The target was a bacterial DUF427 domain-containing protein.

Target sequence: MSKPRLQPGPDHPITITPTGGRVTVTAGGTVVADTANALTLQEASYPPVQYIPLADVDRSLLTRSDKQTYCPYKGDAGYYSLPGAADAVWEYTDPYDAVAGIRGHVAFYPDKVELRIADRTAAG

Starting antibody Fv, numbered sequentially along each chain: VH: QVQLVQSGAEVKKPGASVKVSCKASGYSSTTYTINWMRQAPGQGLEWMGWILRYNGNTKYADKFQGRVTFTLDTSISTAYMELSRLRSDDTAVYYCARLVVGPDYWFEYWGQGTLVTVSS VL: DVVMTQSPLSLPVTLGQPASISCRSSQSVTIGNVDMHLHWYLQKPGQSPQLLIYKGSNRASGVPDRFSGSGSGTDFTLKISRVEAEDVGVYYCMQDLHLPHTFGQGTKLEIK

The predicted pose of the binder on its target:
């Protein structure tokens, strides 16, 4: 049986927009990511999530994990571990069309890293 | 790590207003939602609405629309709920709760509650 | 408003025995039969509510595996396979699909 699939809609909206400011991620005092190119995913009434280009992550800190999860809106998620923080990073490697913009991006568990968003400078 | 600490108990007269504070510690993220609930003595829980930390957007349950205001002071990591034109049936413990969500992670941090008593 | 109806309202249980709490919504709280906007909370005596089960069947962090949730559409069940003393309190179901978000009236679990 194929995994159930849902489309975002009025009952479960998903939007993906540029964050517009600098996003930094640290773990145990070590910089894991530093980017101006993060995306903000807003989903239903949930807290928004920062999706960071994998290219802007220090990949020497990432260890692939066997963990997989499934979201009916986004598809299959794979995971990476950070030193001292198992499965702290997730990625939708083949996201469904409705959220295709997060392809090539990773997100971080908020209780396993420190993530900071600098204010966007006016007039950009 | 994350704690939500609410302001102390209040006694108010009918017609007054009350403002309950909810301060977050263990600052690990700048993106979250604060929900407000209340619980009258001997009664169940009632959702009042939410405010998004990210942009300050609010949603109020229709029952409270026009009497409740949620605000944020992000400089001190504090959310506020103000309820005006108090009635005796507004007597309740008021709770704030912070939601954190990941793909297989859903964690809510609740404040300790603030008793508001409305009596003449 | 979506009405959440719990059964039973009072649940005396012998220590070590199973317990089951039913929650029924007046409208479906499930999208596509898989996205369940139904959550379970426990309020222990003198404490704030705490999340037990989210999205119908997922245990919140730190919740023992003796707690399980199931259901779909309008009918949901919370089960405790073996009740312990620390499980005493009031259990609430809650839906967050429809505005306003609404809670069930609560089920008080006590050790007899």
């Amino acid at each position: 049986m194929s995994k159930p699939r849902l489309q975002p809609g009025p009952d479960h909206p998903i939007t993906i927009t540029p964050t517009g400011g600098r996003v930094t991620v640290t773990a145990g005092g070590t910089v894991v990511a530093d980017t101006a190119n993060a995306l903000t995913l807003q989903e239903a009434s949930y807290p928004p999530v920062q999706y960071i280009p994998l290219a802007d992550v220090d990949r020497s800190l990432l260890t692939r994990s066997d963990k997989q999860t499934y979201c009916p809106y986004k598809g299959d998620a794979g995971y990476y571990s950070l030193p001292g923080a198992a499965d702290a990073v997730w990625e939708y490697t083949d996201p469904y069309d409705a959220v295709a913009g997060i392809r090539g991006h990773v997100a971080f568990y908020p209780d396993k890293v420190e993530l900071r968003i600098a204010d966007r400078t006016a007039a950009g | 790590q994350v704690q939500l600490v609410q302001s102390g108990a209040e006694v108010k007269k009918p017609g007054a207003s009350v403002k309950v504070s909810c301060k977050a510690s263990g600052y690990s993220s700048t993106t979250y939602t604060i929900n407000w609930m209340r619980q009258a003595p001997g009664q169940g829980l009632e959702w009042m609405g939410w405010i998004l930390r990210y942009n300050g957007n609010t949603k109020y349950a229709d029952k409270f629309q026009g009497r409740v205001t949620f605000t944020l002071d992000t400089s001190i990591s504090t959310a506020y709920m103000e309820l005006s034109r108090l009635r005796s049936d507004d007597t309740a413990v008021y709770y704030c709760a912070r939601l954190v969500v990941g793909p297989d992670y859903w964690f809510e941090y609740w404040g300790q509650g603030t008793l508001v008593t409305v009596s003449s | 408003d979506v009405v959440m109806t719990q059964s039973p309202l009072s649940l005396p249980v012998t220590l070590g025995q199973p317990a089951s709490i039913s929650c029924r919504s007046s409208q479906s709280v499930t999208i596509g039969n898989v996205d369940m906007h139904l959550h379970w909370y426990l309020q222990k005596p003198g404490q704030s509510p705490q999340l037990l089960i989210y999205k119908g069947s997922n245990r919140a962090s730190g919740v023992p595996d003796r707690f399980s949730g199931s259901g779909s559409g309008t009918d949901f069940t919370l089960k405790i396979s073996r009740v312990e003393a620390e499980d005493v309190g009031v259990y609430y179901c809650m839906q967050d699909l429809h505005l306003p978000h609404t809670f069930g009236q609560g089920t008080k679990l006590e050790i007899k």

All structures and binding effects described here were computed, not measured.

## Step 1

Heavy-chain Ser29Gly, Tyr32Trp and Asn55Asp were combined with light-chain Asp35Arg. Of the original residues, only Asp35 had been firmly engaged, hydrogen-bonding to target His12 and Tyr73. The binding prediction for the set was a large loss. The pose shifted, and light-chain Arg35 paired with target Glu43 instead. Its length and reversed charge may have suited the original site poorly.

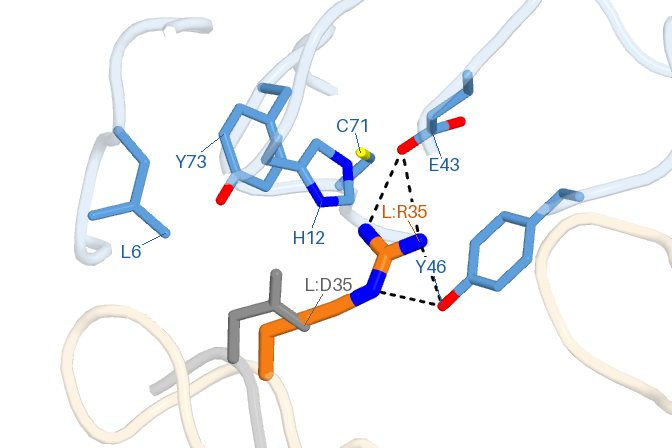
Light-chain Asp35Arg is shown with the old side chain in gray, the new in orange, and target residues including His12, Glu43 and Tyr73 in blue. Dashes in these pictures mark polar contacts in a single prediction; the text follows the consensus of the predictions, so the two can differ.

## Step 2

Heavy-chain Thr31Ile, Tyr54Phe and Tyr105His accompanied light-chain Asp35Leu. Tyr54 had rested against target Thr40 and Pro48, and Tyr105 had hydrogen-bonded to target Asp111. The computed outcome for target engagement was a loss. Heavy-chain Ile31 and Phe54 met target Ile117, but heavy-chain His105 and light-chain Leu35 lacked their predecessors' hydrogen bonds. Nonpolar contact apparently did not compensate.

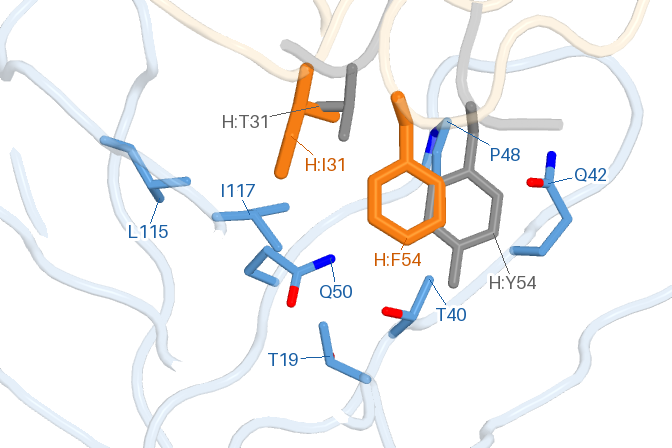
Heavy-chain Tyr54Phe and Thr31Ile are shown with target Thr40, Pro48 and Ile117.

## Step 3

Heavy-chain Thr33Trp and Val101Trp were tested with light-chain Val34Trp and His37Thr. Val34 had lain against target Pro4 and Leu6, while the others grazed target Tyr46. The variant was predicted to be a much weaker binder than the baseline, still the starting design. It could not be placed reliably on the target, so crowding by the tryptophans remained a conjecture.

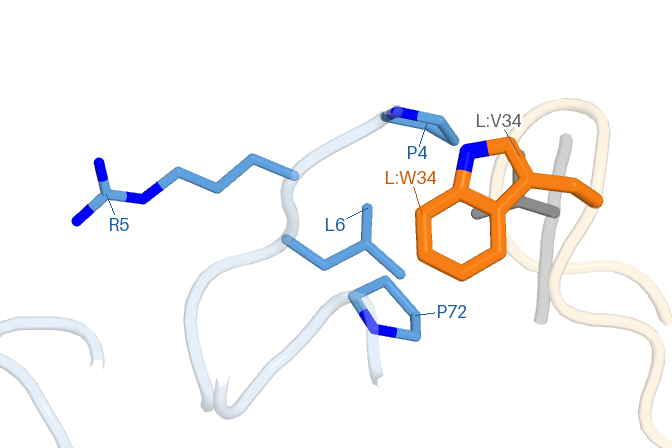
Light-chain Val34Trp is overlaid on the earlier pose beside target Pro4 and Leu6.

## Step 4

The heavy chain received Ser28Arg, Leu52Lys and Asn55His. Ser28 had brushed target Glu114 and Leu115, and the others had no stable contact. With these mutations, predicted binding improved, and the variant became the baseline.

Heavy-chain Lys52 lay against target Gln42 and hydrogen-bonded to the backbone of Ala44 and Tyr46. Heavy-chain Arg28 met target Glu114, its neighbour Ser29 bonded to the target backbone at Pro110 and Val113, and heavy-chain His55 stayed free. Unlike leucine, lysine can donate hydrogen bonds to carbonyls, which plausibly contributed.

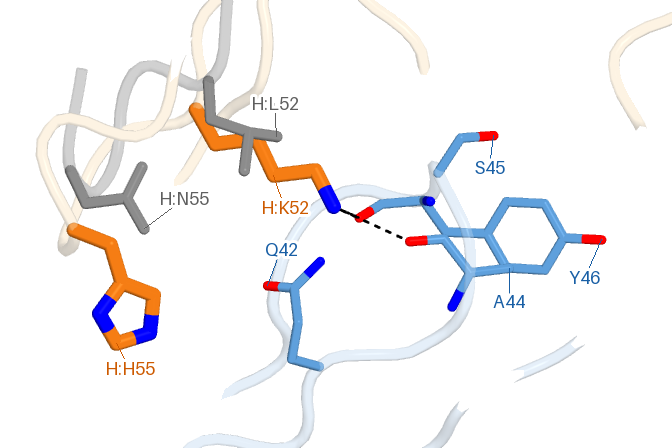
Heavy-chain Leu52Lys and Asn55His are shown with target Gln42, Ala44 and Tyr46.

## Step 5

Heavy-chain Asp104Val, Trp106Tyr and Tyr109His replaced residues that had, respectively, formed a salt bridge with target Lys67, leaned on Tyr46 and hydrogen-bonded to Asp111. The modelled effect on binding was a large loss. All these interactions disappeared and the pose moved, suggesting that this part of CDR-H3 anchored the complex.

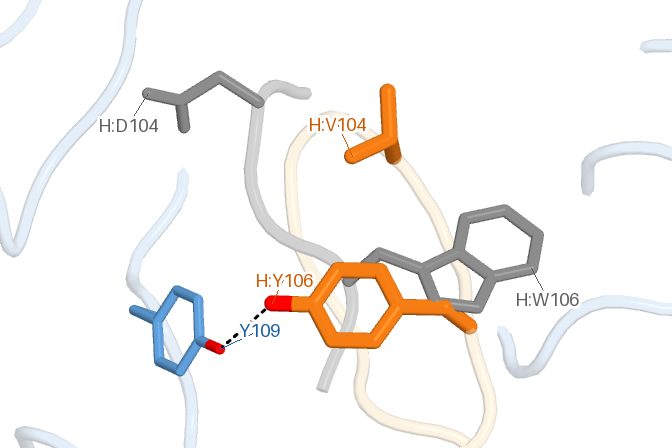
Heavy-chain Asp104Val and Trp106Tyr are shown with target Tyr109, the old binder overlaid on the new pose.

## Step 6

Heavy-chain Arg28Thr, Thr31Asn and Lys52Asn were joined by light-chain Leu99Ile. Arg28 had touched target Glu114, and Lys52 had held the target backbone at Ala44 and Tyr46. The predicted outcome was weaker engagement. Heavy-chain Asn52 contacted target Pro48 but was probably too short to bridge those backbone groups. Heavy-chain Ser29 also lost bonds to the target backbone.

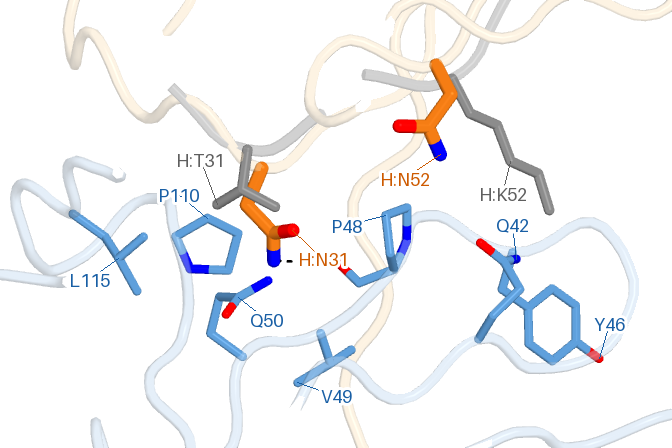
Heavy-chain Lys52Asn and Thr31Asn are shown with target Gln42, Tyr46 and Pro48.

## Step 7

Heavy-chain Arg53Leu came with light-chain Asp35Glu, Asp96Asn and Leu97Met. Arg53 had formed a salt bridge with target Asp119, and Asp35 had bonded to target His12 and Tyr73. The variant was expected to bind about as well as the baseline, which was retained. The salt bridge vanished and so seemed dispensable. Light-chain Glu35 stayed against target His12 and Tyr73 and bonded to Tyr46, suggesting that another acid could serve there.

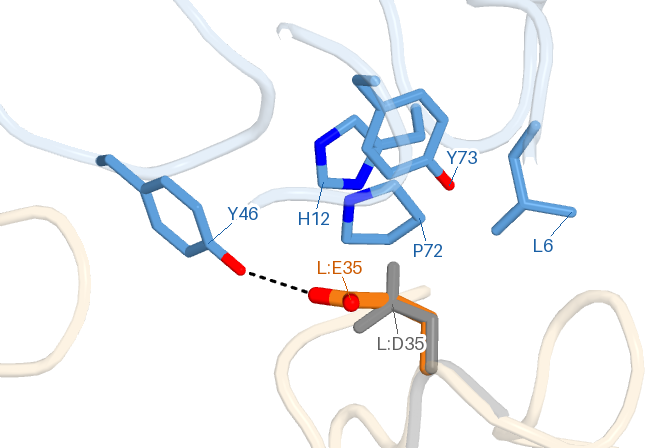
Light-chain Asp35Glu is shown with target His12, Tyr46 and Tyr73.

## Step 8

Heavy-chain Lys52Met was combined with light-chain Asp35Asn and Lys55Ile. Both lysines had hydrogen-bonded to target Tyr46, the former through the target's backbone. With these mutations, computed binding weakened. Light-chain Asn35 preserved the aspartate's contacts, and heavy-chain Met52 lay against target Gln42 and Pro48. Neither lysine's replacement could donate a side-chain hydrogen bond, a likely cost.

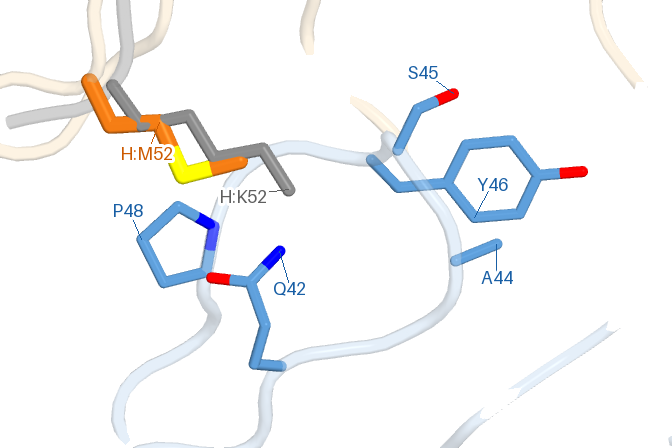
Heavy-chain Lys52Met is shown with target Gln42, Tyr46 and Pro48.

## Step 9

Heavy-chain Arg53Trp and Tyr54Trp accompanied light-chain Ile31Phe. Both heavy-chain residues had engaged target Ile117, and Ile31 had touched target Asp11. The binding prediction was a large loss. Light-chain Phe31 broadened its contacts, but heavy-chain Trp53 disengaged and several CDR-H1 contacts were lost. Heavy-chain Arg28 approached target Arg116, so charge repulsion may have contributed.

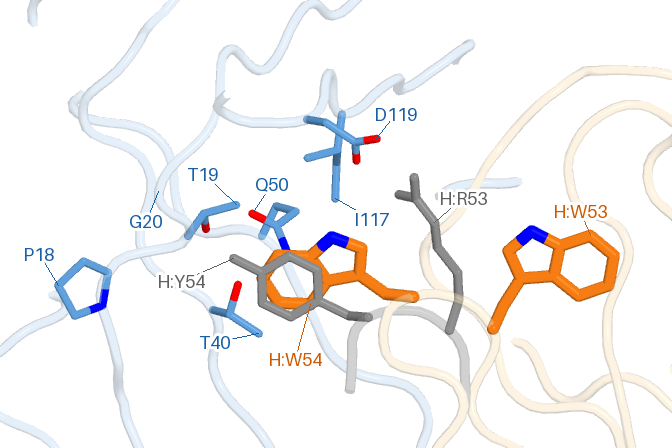
Heavy-chain Tyr54Trp and Arg53Trp are shown with target Thr19, Ile117 and Asp119.

## Step 10

Heavy-chain Asn57Asp and Tyr105Ser were paired with light-chain Val34Leu and Asp35Ser. Tyr105 had engaged target Tyr109 and Asp111, and Asp35 target His12 and Tyr73. The computed outcome was a steep fall in engagement. Light-chain Leu34 additionally reached target Pro72, but both serines made only glancing contact, probably being too small to replace the earlier interactions.

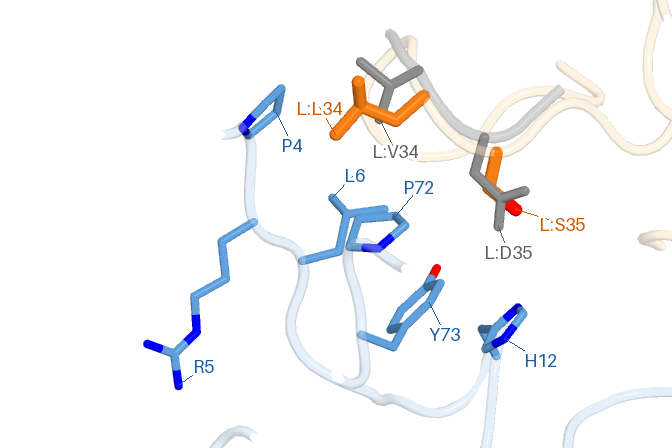
Light-chain Val34Leu and Asp35Ser are shown with target His12, Pro72 and Tyr73.

## Step 11

Heavy-chain Arg53Tyr, Pro103Leu and Asp104Lys were tested with light-chain Ile31Tyr. Pro103 had nestled against target Tyr79, Trp90 and Tyr109, while Asp104 paired with target Lys67. The variant was modelled as a far weaker binder than the baseline. Light-chain Tyr31 gained contacts, but heavy-chain Leu103 left the aromatic patch and Lys104 formed no salt bridge. Losing the proline ring and reversing the adjacent charge probably outweighed the gains.

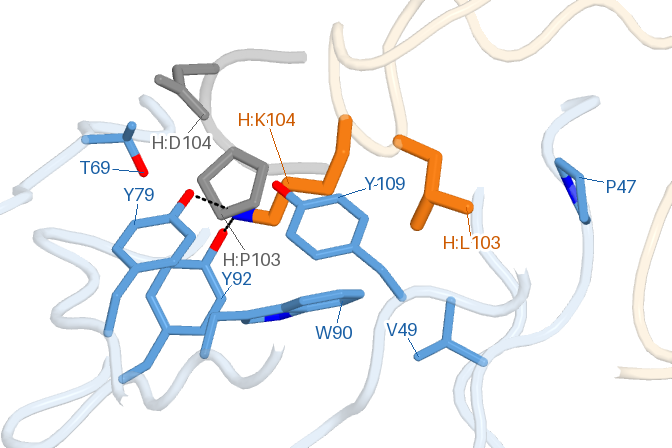
Heavy-chain Pro103Leu and Asp104Lys are shown with target Tyr79, Trp90 and Tyr109, the old binder overlaid on the new pose.

## Step 12

Heavy-chain Gly102Pro came with light-chain Asp35Met and His101Thr. Gly102 had skimmed target Trp90 and Tyr109, Asp35 had bonded to target His12 and Tyr73, and His101 had grazed target Ser45. With these mutations, predicted binding weakened sharply. Heavy-chain Pro102 met target Trp90, while light-chain Met35 lay on target Pro72 and Tyr73 without hydrogen bonds and light-chain Thr101 lost contact. The light-chain changes were plausible causes.

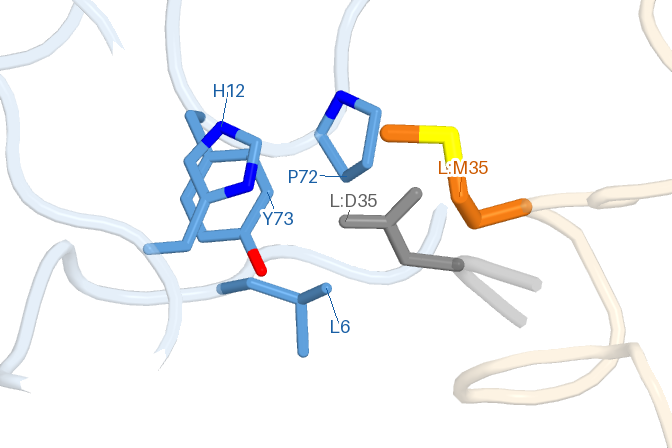
Light-chain Asp35Met is shown with target His12, Pro72 and Tyr73.

## Step 13

Heavy-chain Thr33Met and Gly102Pro came with light-chain His101Tyr. Thr33 had rested on target Pro47, and the others had made only faint contact. The binding prediction was a gain, and this variant became the baseline.

Heavy-chain Met33 spanned target Tyr46 and Pro47, heavy-chain Pro102 met target Tyr109, and light-chain Tyr101 settled against target Ser45. Fuller packing probably helped, although no mutation was isolated. The same proline had appeared in step 12, suggesting that its companions made the difference.

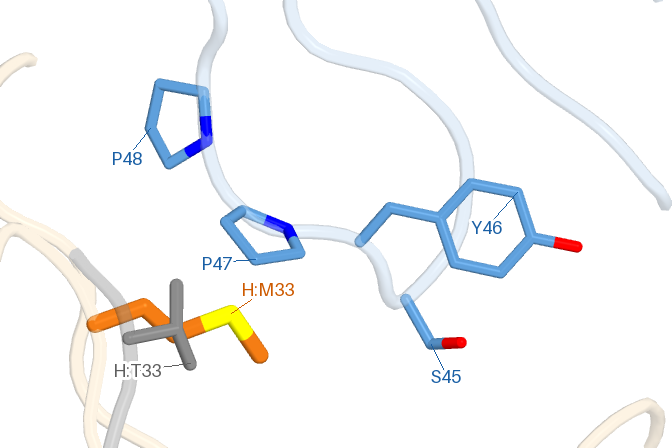
Heavy-chain Thr33Met is shown with target Tyr46 and Pro47.

## Step 14

The heavy chain received Tyr54Arg, Asn57Arg, Asp104Glu and Phe107Leu, at positions that had contacted target Ile117, Gln42, Lys67 and Asp111, respectively. The modelled outcome for engagement was a loss. Heavy-chain Glu104 turned to target Cys71 and Tyr92, abandoning the salt bridge, and the other contacts faded. Side-chain length may therefore have mattered alongside charge at this position.

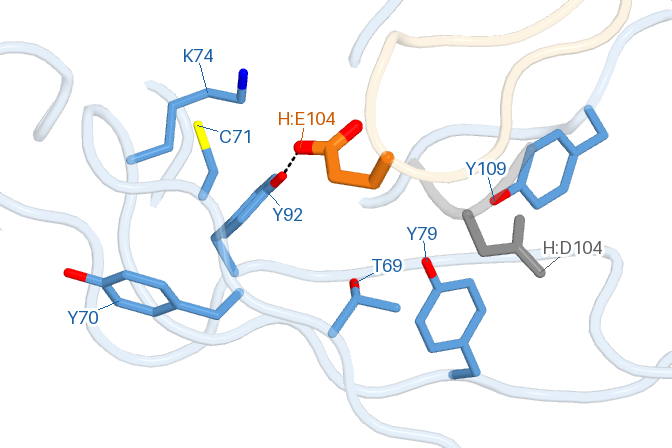
Heavy-chain Asp104Glu is shown with target Cys71, Tyr92 and Tyr109.

## Step 15

Heavy-chain Thr31Ser, Phe107Lys and Glu108Met accompanied light-chain Asn33Asp. Only Phe107 had made a stable contact, with target Asp111. The variant was predicted to be a stronger binder than the baseline and replaced it.

Heavy-chain Lys107 merely grazed target Asp111, and the other new residues stayed unengaged. Heavy-chain Pro102 and Pro103 gained contact with target Trp90 and Tyr79, respectively. A more positive loop may have suited the nearby acid, but direct contacts did not explain the gain.

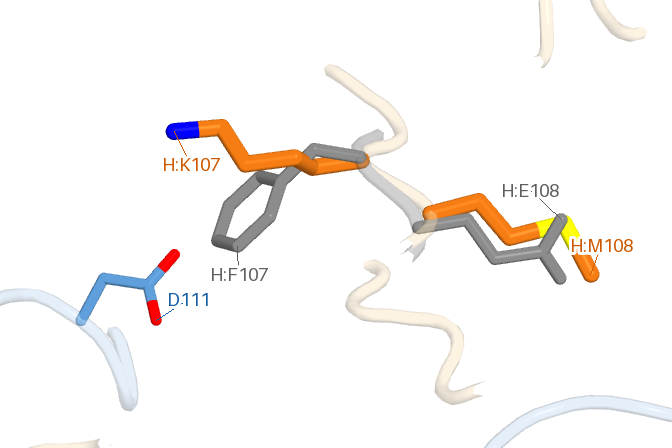
Heavy-chain Phe107Lys and Glu108Met are shown with target Asp111.

## Step 16

Heavy-chain Met33Gln and Val100Phe were combined with light-chain Asp35Ser. Met33 had covered target Tyr46 and Pro47, Val100 target Pro110, and Asp35 had bonded to target His12 and Tyr73. With these mutations, computed binding weakened. Heavy-chain Gln33 traded packing against target Tyr46 for a bond to the Ser45 backbone, and heavy-chain Phe100 reached target Asp111. Light-chain Ser35 again lacked the aspartate's bonds, which probably contributed.

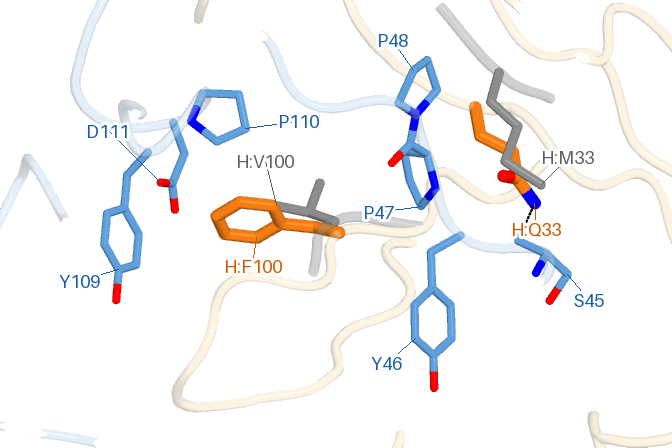
Heavy-chain Met33Gln and Val100Phe are shown with target Tyr46, Pro47 and Pro110.

## Step 17

The heavy chain received Tyr27Phe, Arg53Phe and His55Gln. Only Arg53 had made firm contact, against target Ile117. The binding prediction was essentially no change, and the baseline stood. Heavy-chain Phe53 lost that contact, but neighbouring Tyr54 took it up and Gln55 bonded to target Thr17, perhaps balancing the loss.

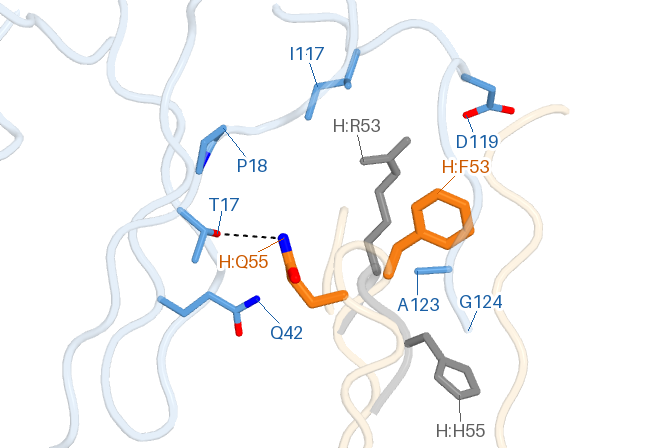
Heavy-chain Arg53Phe and His55Gln are shown with target Thr17, Ile117 and Asp119.

## Resulting design

The best design came from step 15 and was predicted to bind far better than the start. It carried heavy-chain Ser28Arg, Thr31Ser, Thr33Met, Leu52Lys, Asn55His, Gly102Pro, Phe107Lys and Glu108Met, with light-chain Asn33Asp and His101Tyr.

Final sequence: VH: QVQLVQSGAEVKKPGASVKVSCKASGYRSTSYMINWMRQAPGQGLEWMGWIKRYHGNTKYADKFQGRVTFTLDTSISTAYMELSRLRSDDTAVYYCARLVVPPDYWKMYWGQGTLVTVSS VL: DVVMTQSPLSLPVTLGQPASISCRSSQSVTIGDVDMHLHWYLQKPGQSPQLLIYKGSNRASGVPDRFSGSGSGTDFTLKISRVEAEDVGVYYCMQDLHLPYTFGQGTKLEIK

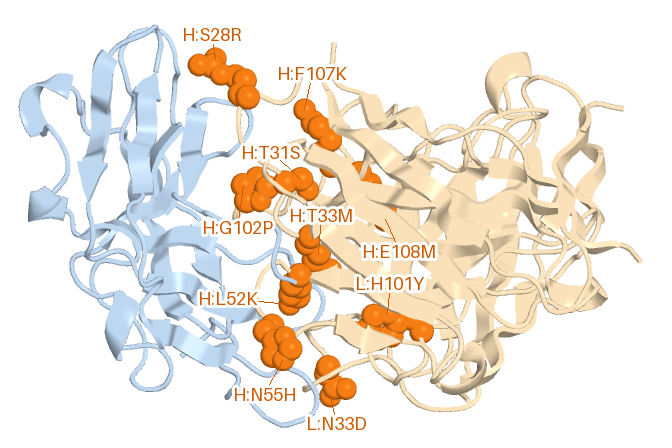
The final complex is shown with the target in pale blue, the binder in pale orange and side chains that differ from the start as orange spheres.

Because mutations came in groups, preferences at single positions remained inferences. In the heavy chain, the predictions favored Pro102 and Pro103 against the target's Tyr79, Trp90 and Tyr109 patch, a short acid at 104 facing target Lys67, and aromatic residues at 105 and 106. Target residues 44 to 47 were best served by a long hydrogen-bond donor at heavy-chain 52, with packing from heavy-chain Met33 and light-chain Tyr101. Small, polar heavy-chain Ser29 suited the target backbone around Val113, and an acid at light-chain 35 suited target His12 and Tyr73.

Heavy-chain 53 tolerated leucine or phenylalanine in the combinations tested. The predictions disfavored sets that introduced several tryptophans, removed the acid at light-chain 35, or replaced heavy-chain Lys52 or any of Pro103 through Trp106.